The binder covers a patch of helices and loops on the tRNA-uridine aminocarboxypropyltransferase from Marinomonas, where a phenylalanine, leucines and prolines lie among polar and charged side chains. It is a nanobody of 122 residues, with three variable loops, CDR1 to CDR3, mounted on a framework.

Target sequence: MSSRCYCENCHFLSVMCVCPWRPKLATPLQILVLQDPKERRHAKNTVSLLSLALPSVRCIVIENEQIMVHTLESLDRIRWRLVFPSDNALSIESLPASDKRQIEGLIFLDATWRKAKKWYFSYAILQSFQSVCFSFAPAGEYRIRKSPSTQALSTLEACAYAIEQVSNNDMQPLRRFMQQAQQWQWRQQPSEHQHNTHTVLTDSRDSNDGKTNRD

Starting binder sequence: QWQLVESGGGLVQAGGSLRLSCTASGFEVSERAMGWYRQTAGNEREWVAAITTTGRLTYADSVKGRFTISRDNAKNTVYLQMNSLKPEDTAVYYCAAAPNRRNRKTENNLYWGQGTPVTVSS

The predicted pose of the binder on its target:
Amino acid sequence: MSSRCYCENCHFLSVMCVCPWRPKLATPLQILVLQDPKERRHAKNTVSLLSLALPSVRCIVIENEQIMVHTLESLDRIRWRLVFPSDNALSIESLPASDKRQIEGLIFLDATWRKAKKWYFSYAILQSFQSVCFSFAPAGEYRIRKSPSTQALSTLEACAYAIEQVSNNDMQPLRRFMQQAQQWQWRQQPSEHQHNTHTVLTDSRDSNDGKTNRD
Amino acid sequence: QWQLVESGGGLVQAGGSLRLSCTASGFEVSERAMGWYRQTAGNEREWVAAITTTGRLTYADSVKGRFTISRDNAKNTVYLQMNSLKPEDTAVYYCAAAPNRRNRKTENNLYWGQGTPVTVSS
Repeated sequence: MSSRCYCENCHFLSVMCVCPWRPKLATPLQILVLQDPKERRHAKNTVSLLSLALPSVRCIVIENEQIMVHTLESLDRIRWRLVFPSDNALSIESLPASDKRQIEGLIFLDATWRKAKKWYFSYAILQSFQSVCFSFAPAGEYRIRKSPSTQALSTLEACAYAIEQVSNNDMQPLRRFMQQAQQWQWRQQPSEHQHNTHTVLTDSRDSNDGKTNRD
Repeated sequence: QWQLVESGGGLVQAGGSLRLSCTASGFEVSERAMGWYRQTAGNEREWVAAITTTGRLTYADSVKGRFTISRDNAKNTVYLQMNSLKPEDTAVYYCAAAPNRRNRKTENNLYWGQGTPVTVSS
């Protein structure tokens, strides 16, 4: 038994527990996050927070092409959309109501921009989905790198925005959760992180990498 | 062939109001998401507000509660009502239209107006 206790609900170390701020959110949309293994260990990765707030989210770590194909091959190309700014992406904000009603699922790429582009152009199965992009995305509240054209959004923020555009669900509670969780975890970063990462990192891949870092 | 023409900018005292207009030609404003951006010298354009094809309104945090976007389909015009103006709202304001589903080469690019300057004095 580890001398460091983990929260049984959020899987962070007890001193880093975010459950006090965890909302209970639901969406009729199916959400699939395809995650680069390197992003799973990134300290500021938001997908674990997203999964806590929206338990129906599926996150699949993409270690190779076979996993990508297996994950995606059964998905309906008419009812699923890829969130990625391809050359033929449609503005999510300009979709007519009939298109929004047809959408049953959204695919997100949790990877660096360079890696997401490599996936998109390397794997024909990703290209087989109609892409959607954001033309009028709001400023993100997560402290991340700005994009050259607009603010860069974390995967959680992109998911929140896309759900709101396709459905009438209000996802502001998801954004507040991210802000509160990160403020809490950043305040405890130096000593707790160093002491606990030695033991936690051997088992903590599913508990959000314990580390909060995007750079 | 698409054209967006902004008007209504000018000089206003802090705490005052302005109404910006954006008249479109070449397409119907009801068929595209429409929005407003602003730009100060030396900076990138900053998103301000948008109205979607389904009528959903969104705002940047810095303008929520003070600015209102609206659309008049009969006049093919989008408005930005700006109340409680602050000196930091000083910028050139640009109307923008998101590409439609059928514009393959421009789908990810916004169509822009020429801009209308707004100056808020203290």

Every structure here is modelled, and every effect comes from a computed rating of the interface, not from a measurement. Residues are numbered sequentially along each chain, without an antibody numbering scheme.

At the start, binder Ala33, Tyr37, Trp47, Ala50, Ala96, Ala98 and Leu110 surround target Phe136. Binder Thr52, Thr53 and Thr54 lie along the target stretch from Glu93 to Lys100. This binder is the first running best, and each design is made from the running best and compared with it.

## Design 1

What happens to binding when T53V and R56K are introduced together in CDR2?

Prediction: Binding stays put. Binder Val53 keeps the backbone hydrogen bond with target Glu93 and the contact with target Ser94, but has no hydroxyl to bond to the backbone of target Leu95. Binder Lys56 still rests against target Glu164, without the salt bridge that arginine makes. Neither lost interaction seems essential, and the start remains the running best.

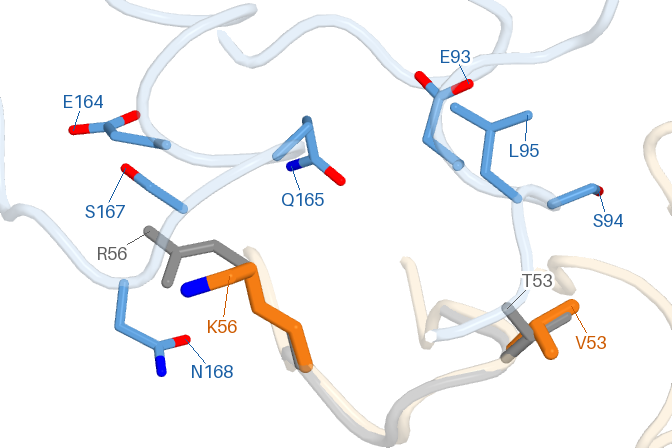
T53V and R56K near target Glu93, Ser94, Leu95 and Glu164, with old side chains in gray, new ones in orange and target residues in blue. Dashes in these pictures mark polar contacts in a single prediction; the discussion ignores those that don't recur across predictions.

## Design 2

How does R32V, in CDR1, change affinity for the target?

Prediction: It probably raises it. Both arginine and valine only graze target Ser94, so local contacts do not explain the gain. The binder shifts, with its Arg102 meeting target Asn88 while its Arg101 eases away from target Leu90, which suggests an indirect effect. R32V is carried forward.

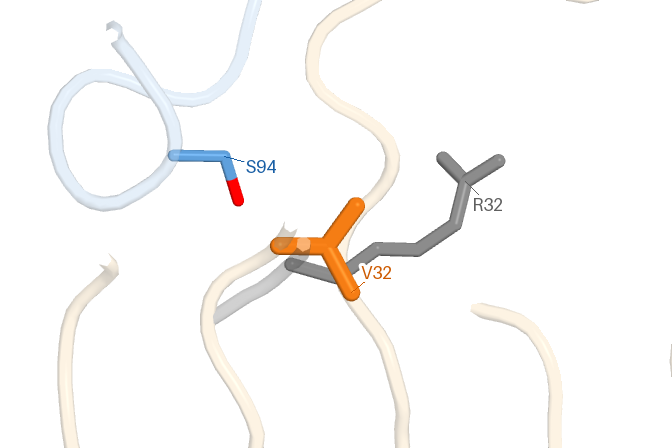
R32V beside target Ser94.

## Design 3

Does N100D, in CDR3, retain, exceed or fall short of the binding of the running best?

Prediction: It retains it. Binder Asn100 brushes target Leu90, Ser94 and Pro96, while aspartate brushes only Leu90. Binder Arg102 also loses its contact with target Asn88. The asparagine apparently contributes little that could be lost, and the replacement is not kept.

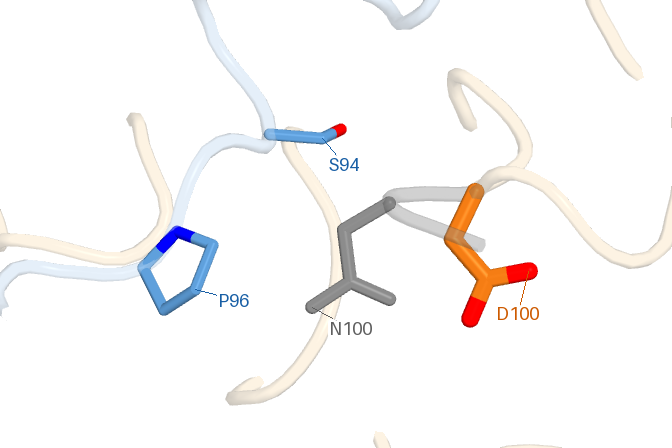
N100D with target Ser94 and Pro96.

## Design 4

Will R102I and N109L, both in CDR3, let the binder engage the target more strongly?

Prediction: No, far less strongly. Binder Arg102 lies against target Asn88 and Ala89. In a shifted pose, isoleucine makes a backbone hydrogen bond with target Ala89 and touches target Cys133. Binder Leu109 loses asparagine's faint contact with that cysteine. These exchanges do not account for so large a drop, and neither replacement can be blamed alone.

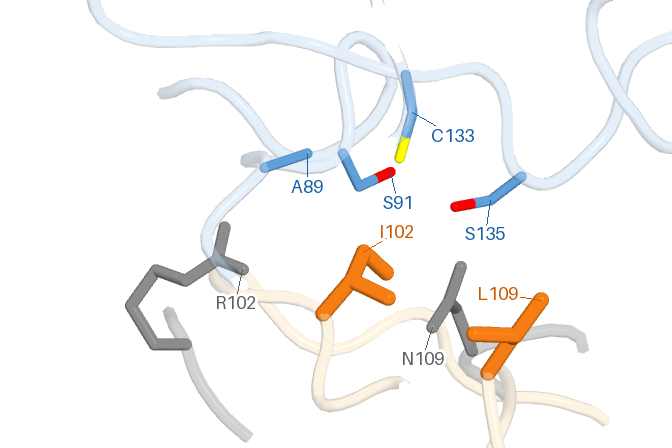
R102I and N109L with target Ala89, Ser91, Cys133 and Ser135, the old binder laid onto the new pose.

## Design 5

Would the N100P variant bind the target less well than the running best?

Prediction: No, about as well. Binder Pro100 trades asparagine's light contacts for a backbone hydrogen bond with target Ser91. As the pose adjusts, binder Arg102 and Asn109 gain hydrogen bonds to target Ala89 and Ser135, respectively, but binder Ala96 leaves target Phe136 and Arg102 leaves target Asn88. Gains and losses may cancel, and the running best stands.

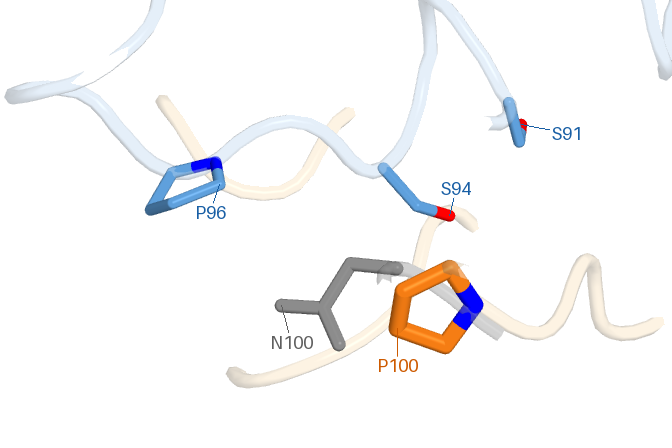
N100P with target Ser91, Ser94 and Pro96.

## Design 6

Is the variant with N100S and R102T worth synthesizing for tighter binding?

Prediction: Probably not, as binding looks unchanged. The binder moves, and its small Ser100 settles against target Ser94, which asparagine only skims. Binder Thr102 gives up arginine's packing against target Asn88 and Ala89 for glancing contacts with target Asn88 and Leu90. Arginine thus seems dispensable here, at least alongside Ser100. Neither replacement is kept.

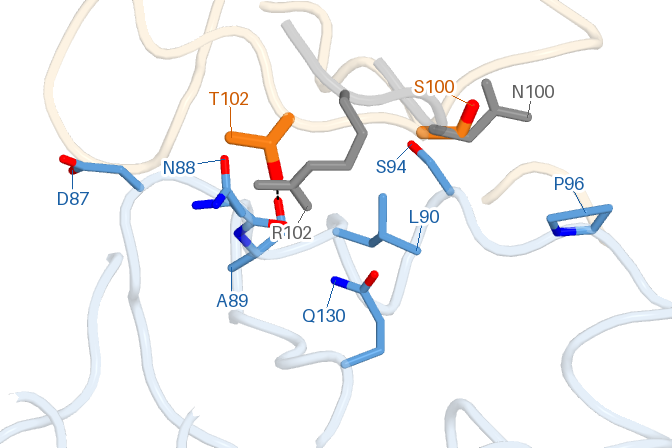
N100S and R102T with target Asn88, Ala89, Leu90 and Ser94.

## Design 7

What happens to binding when R102W and L110D are introduced in CDR3?

Prediction: Binding decreases. Binder Trp102 loses arginine's contacts with target Asn88 and Ala89, and binder Asp110 loses leucine's contact with target Phe136. The pose changes, breaking the salt bridge from binder Arg56 to target Glu164. A short, charged aspartate is a poor partner for an aromatic ring, though this pair cannot show which replacement costs more.

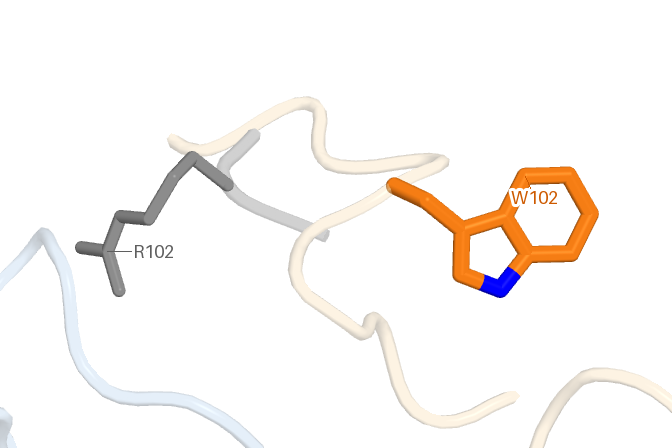
R102W, with the old binder laid onto the new pose and no target residue near enough to draw.

## Design 8

How does N109H change affinity for the target?

Prediction: It probably leaves it unchanged. Like asparagine, binder His109 only skims target Cys133, adding a light touch on target Ser86. Binder Arg102 gains a hydrogen bond to the backbone of target Ser86 and packs against it and target Asp87. Extra contacts on this polar loop bring no evident benefit, and the replacement is set aside.

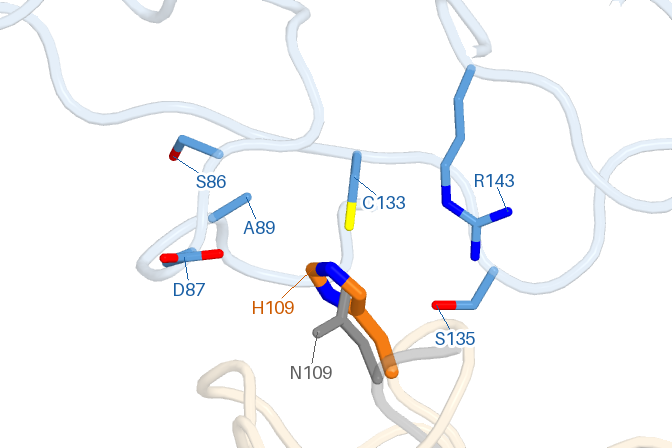
N109H with target Ser86, Asp87, Cys133 and Ser135.

## Design 9

Does the variant with A33V in CDR1 and R56T in CDR2 retain, exceed or fall short of the binding of the running best?

Prediction: It falls far short. Binder Ala33 sits against target Glu93, Ser94 and Phe136, its backbone bonded to Ser94, while binder Arg56 pairs with target Glu164. The variant cannot be placed reliably, so its contacts are unknown. Since Design 1 loses the salt bridge without apparent cost, crowding by the branched valine is the likelier cause, although it is not tested alone.

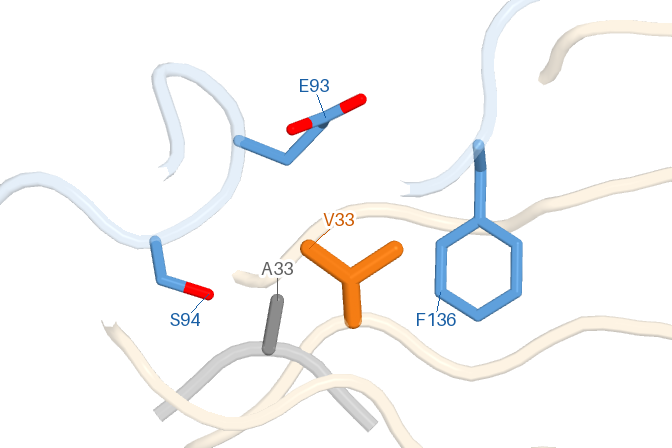
A33V with target Glu93, Ser94 and Phe136.

## Design 10

Will A98L, in CDR3, let the binder engage the target more strongly?

Prediction: No, far less strongly. Binder Ala98 touches target Phe136 and hydrogen bonds through its backbone to target Ser94. With leucine, no trustworthy arrangement of the complex emerges. Leucine suits an aromatic neighbour chemically, so the likely problem is size: a space that fits a methyl group may not take three more carbons.

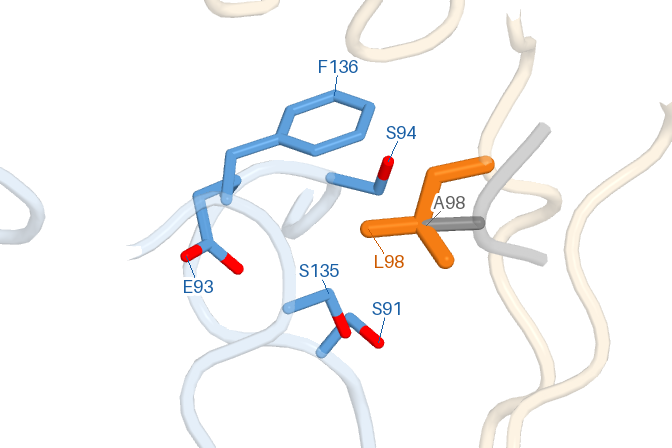
A98L with target Ser91, Glu93, Ser94 and Phe136.

## Design 11

Would the variant with T52W and A98H bind the target less well than the running best?

Prediction: Yes, much less well. Binder Thr52 rests on target Glu93, and binder Ala98 on target Phe136. With rings at both positions, the binder's placement becomes uncertain. The result fits the idea that position 98 has little room, but the tryptophan's share cannot be separated.

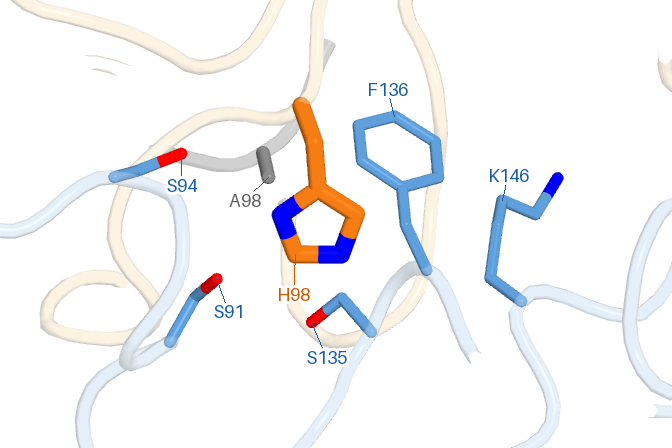
A98H with target Ser91, Ser94, Ser135 and Phe136.

## Design 12

Is the L110S variant worth synthesizing for tighter binding?

Prediction: No, it probably binds worse. Binder Leu110 lies against target Phe136, whereas serine finds no lasting contact. Binder Arg102 also leaves target Asn88, a loss tolerated in Design 3. Both serine here and aspartate in Design 7 remove a nonpolar contact with the ring, which suggests that the leucine is needed to cover it. The running best still carries only R32V.

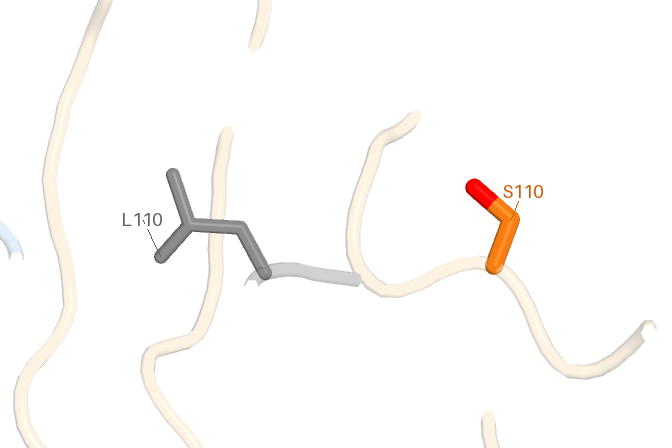
L110S, with the old binder laid onto the new pose and no target residue close enough to show.

## Design 13

What happens to binding when N100L and R101G are introduced in CDR3?

Prediction: Binding increases. Where asparagine makes only light contact, binder Leu100 nestles against target Leu90, Ser94, Leu95 and Pro96 and forms a backbone hydrogen bond with target Ser91. Binder Gly101 grazes target Ala89 and Leu90, much as arginine grazes Leu90, and binder Arg102 gains contact with target Asp87.

Proline at position 100 makes the same hydrogen bond without a net gain, and aspartate and serine bring none either. Filling this largely nonpolar patch is therefore a plausible explanation, though the glycine may contribute. Both replacements are carried forward.

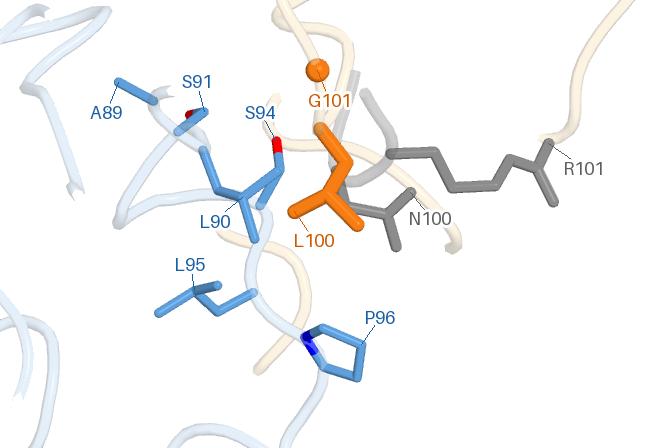
N100L and R101G with target Leu90, Ser91, Ser94, Leu95 and Pro96.

## Design 14

How do E28T in CDR1 and N109G in CDR3 change affinity for the target?

Prediction: They probably leave it unchanged. In the running best, neither binder Glu28 nor Asn109 holds a stable contact with the target, and threonine and glycine make none either. There seems little to gain or lose, and neither is kept.

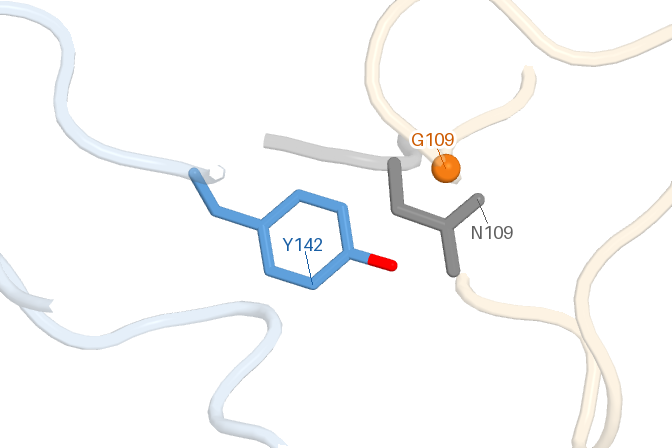
N109G with target Tyr142.

## Design 15

Does N109G alone retain, exceed or fall short of the binding of the running best?

Prediction: It retains it. Binder position 109 has no persistent target contact before or after. This suggests that Design 14 combines two neutral replacements, with no hidden trade between them. The running best is unchanged.

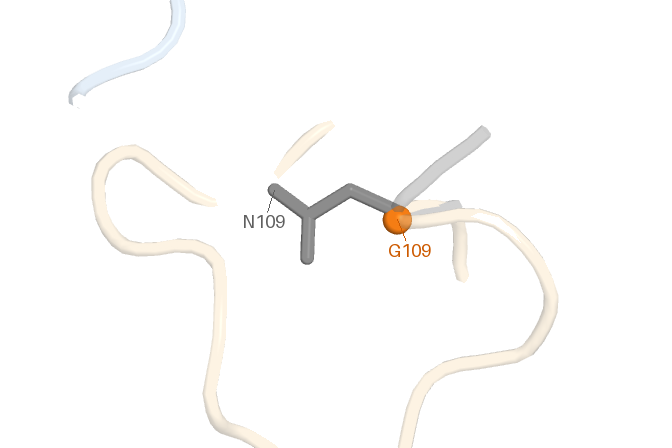
N109G, with no target residue near enough to draw.

## Design 16

Will R56H and G101R let the binder engage the target more strongly?

Prediction: Yes, more strongly. Binder His56 gives up the salt bridge with target Glu164 and only brushes target Glu164, Gln165 and Asn168. The restored binder Arg101 packs against target Leu90, which glycine merely grazes. Binder Arg102 leaves target Asp87, touches target Cys133 and hydrogen bonds to the backbone of target Pro85. Better seating of CDR3 may explain the gain, but neither replacement is isolated. Both are carried forward.

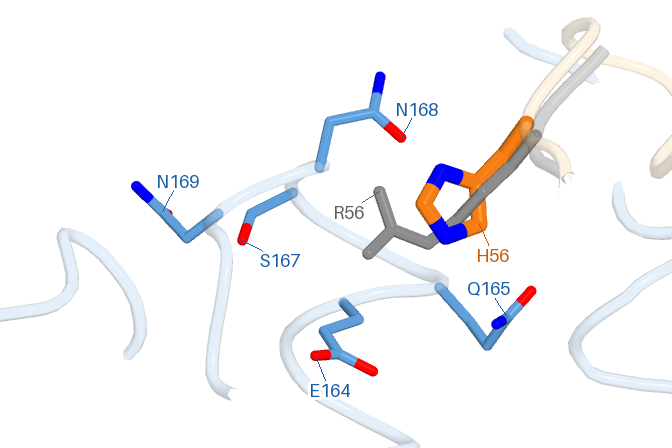
R56H with target Glu164, Gln165 and Asn168.

## What the target wants

Design 16 is the overall best. It differs from the start by R32V, R56H and N100L, is predicted to bind far better, and has a confidently modelled interface.

Final binder sequence: QWQLVESGGGLVQAGGSLRLSCTASGFEVSEVAMGWYRQTAGNEREWVAAITTTGHLTYADSVKGRFTISRDNAKNTVYLQMNSLKPEDTAVYYCAAAPLRRNRKTENNLYWGQGTPVTVSS

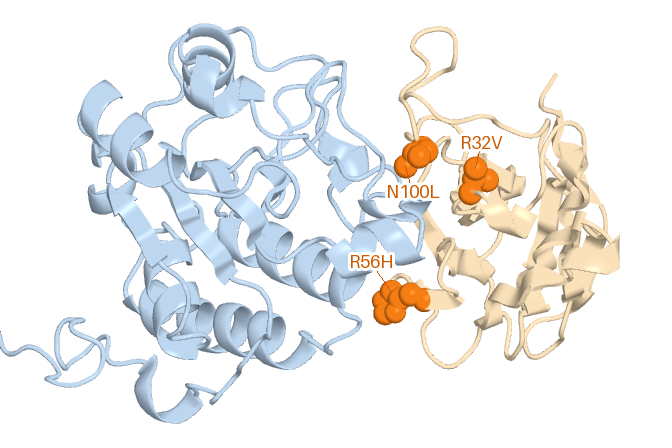
The whole final complex, with the target in pale blue, the binder in pale orange and the side chains that differ from the start as orange spheres.

The predictions favor a close, nonpolar enclosure for target Phe136: aromatic side chains at binder positions 37 and 47, alanines at 33, 50 and 98, and leucine at 110. Of these, positions 37, 47 and 50 are supported by contacts alone. The favored design also keeps threonines at binder positions 52 to 54 along target Glu93 to Lys100, and places a leucine at binder position 100 against target Leu90, Leu95 and Pro96. Binder Val32 is favored for reasons the contacts leave unclear, and binder His56 and Arg101 as a pair. A salt bridge to target Glu164 appears optional.

The predictions argue against enlarging binder Ala98, and probably Ala33, and against a small polar or charged residue at binder position 110. Tryptophan at binder position 52, isoleucine or tryptophan at 102, and leucine at 109 also call for caution, though each appears only in a pair of replacements that fares worse.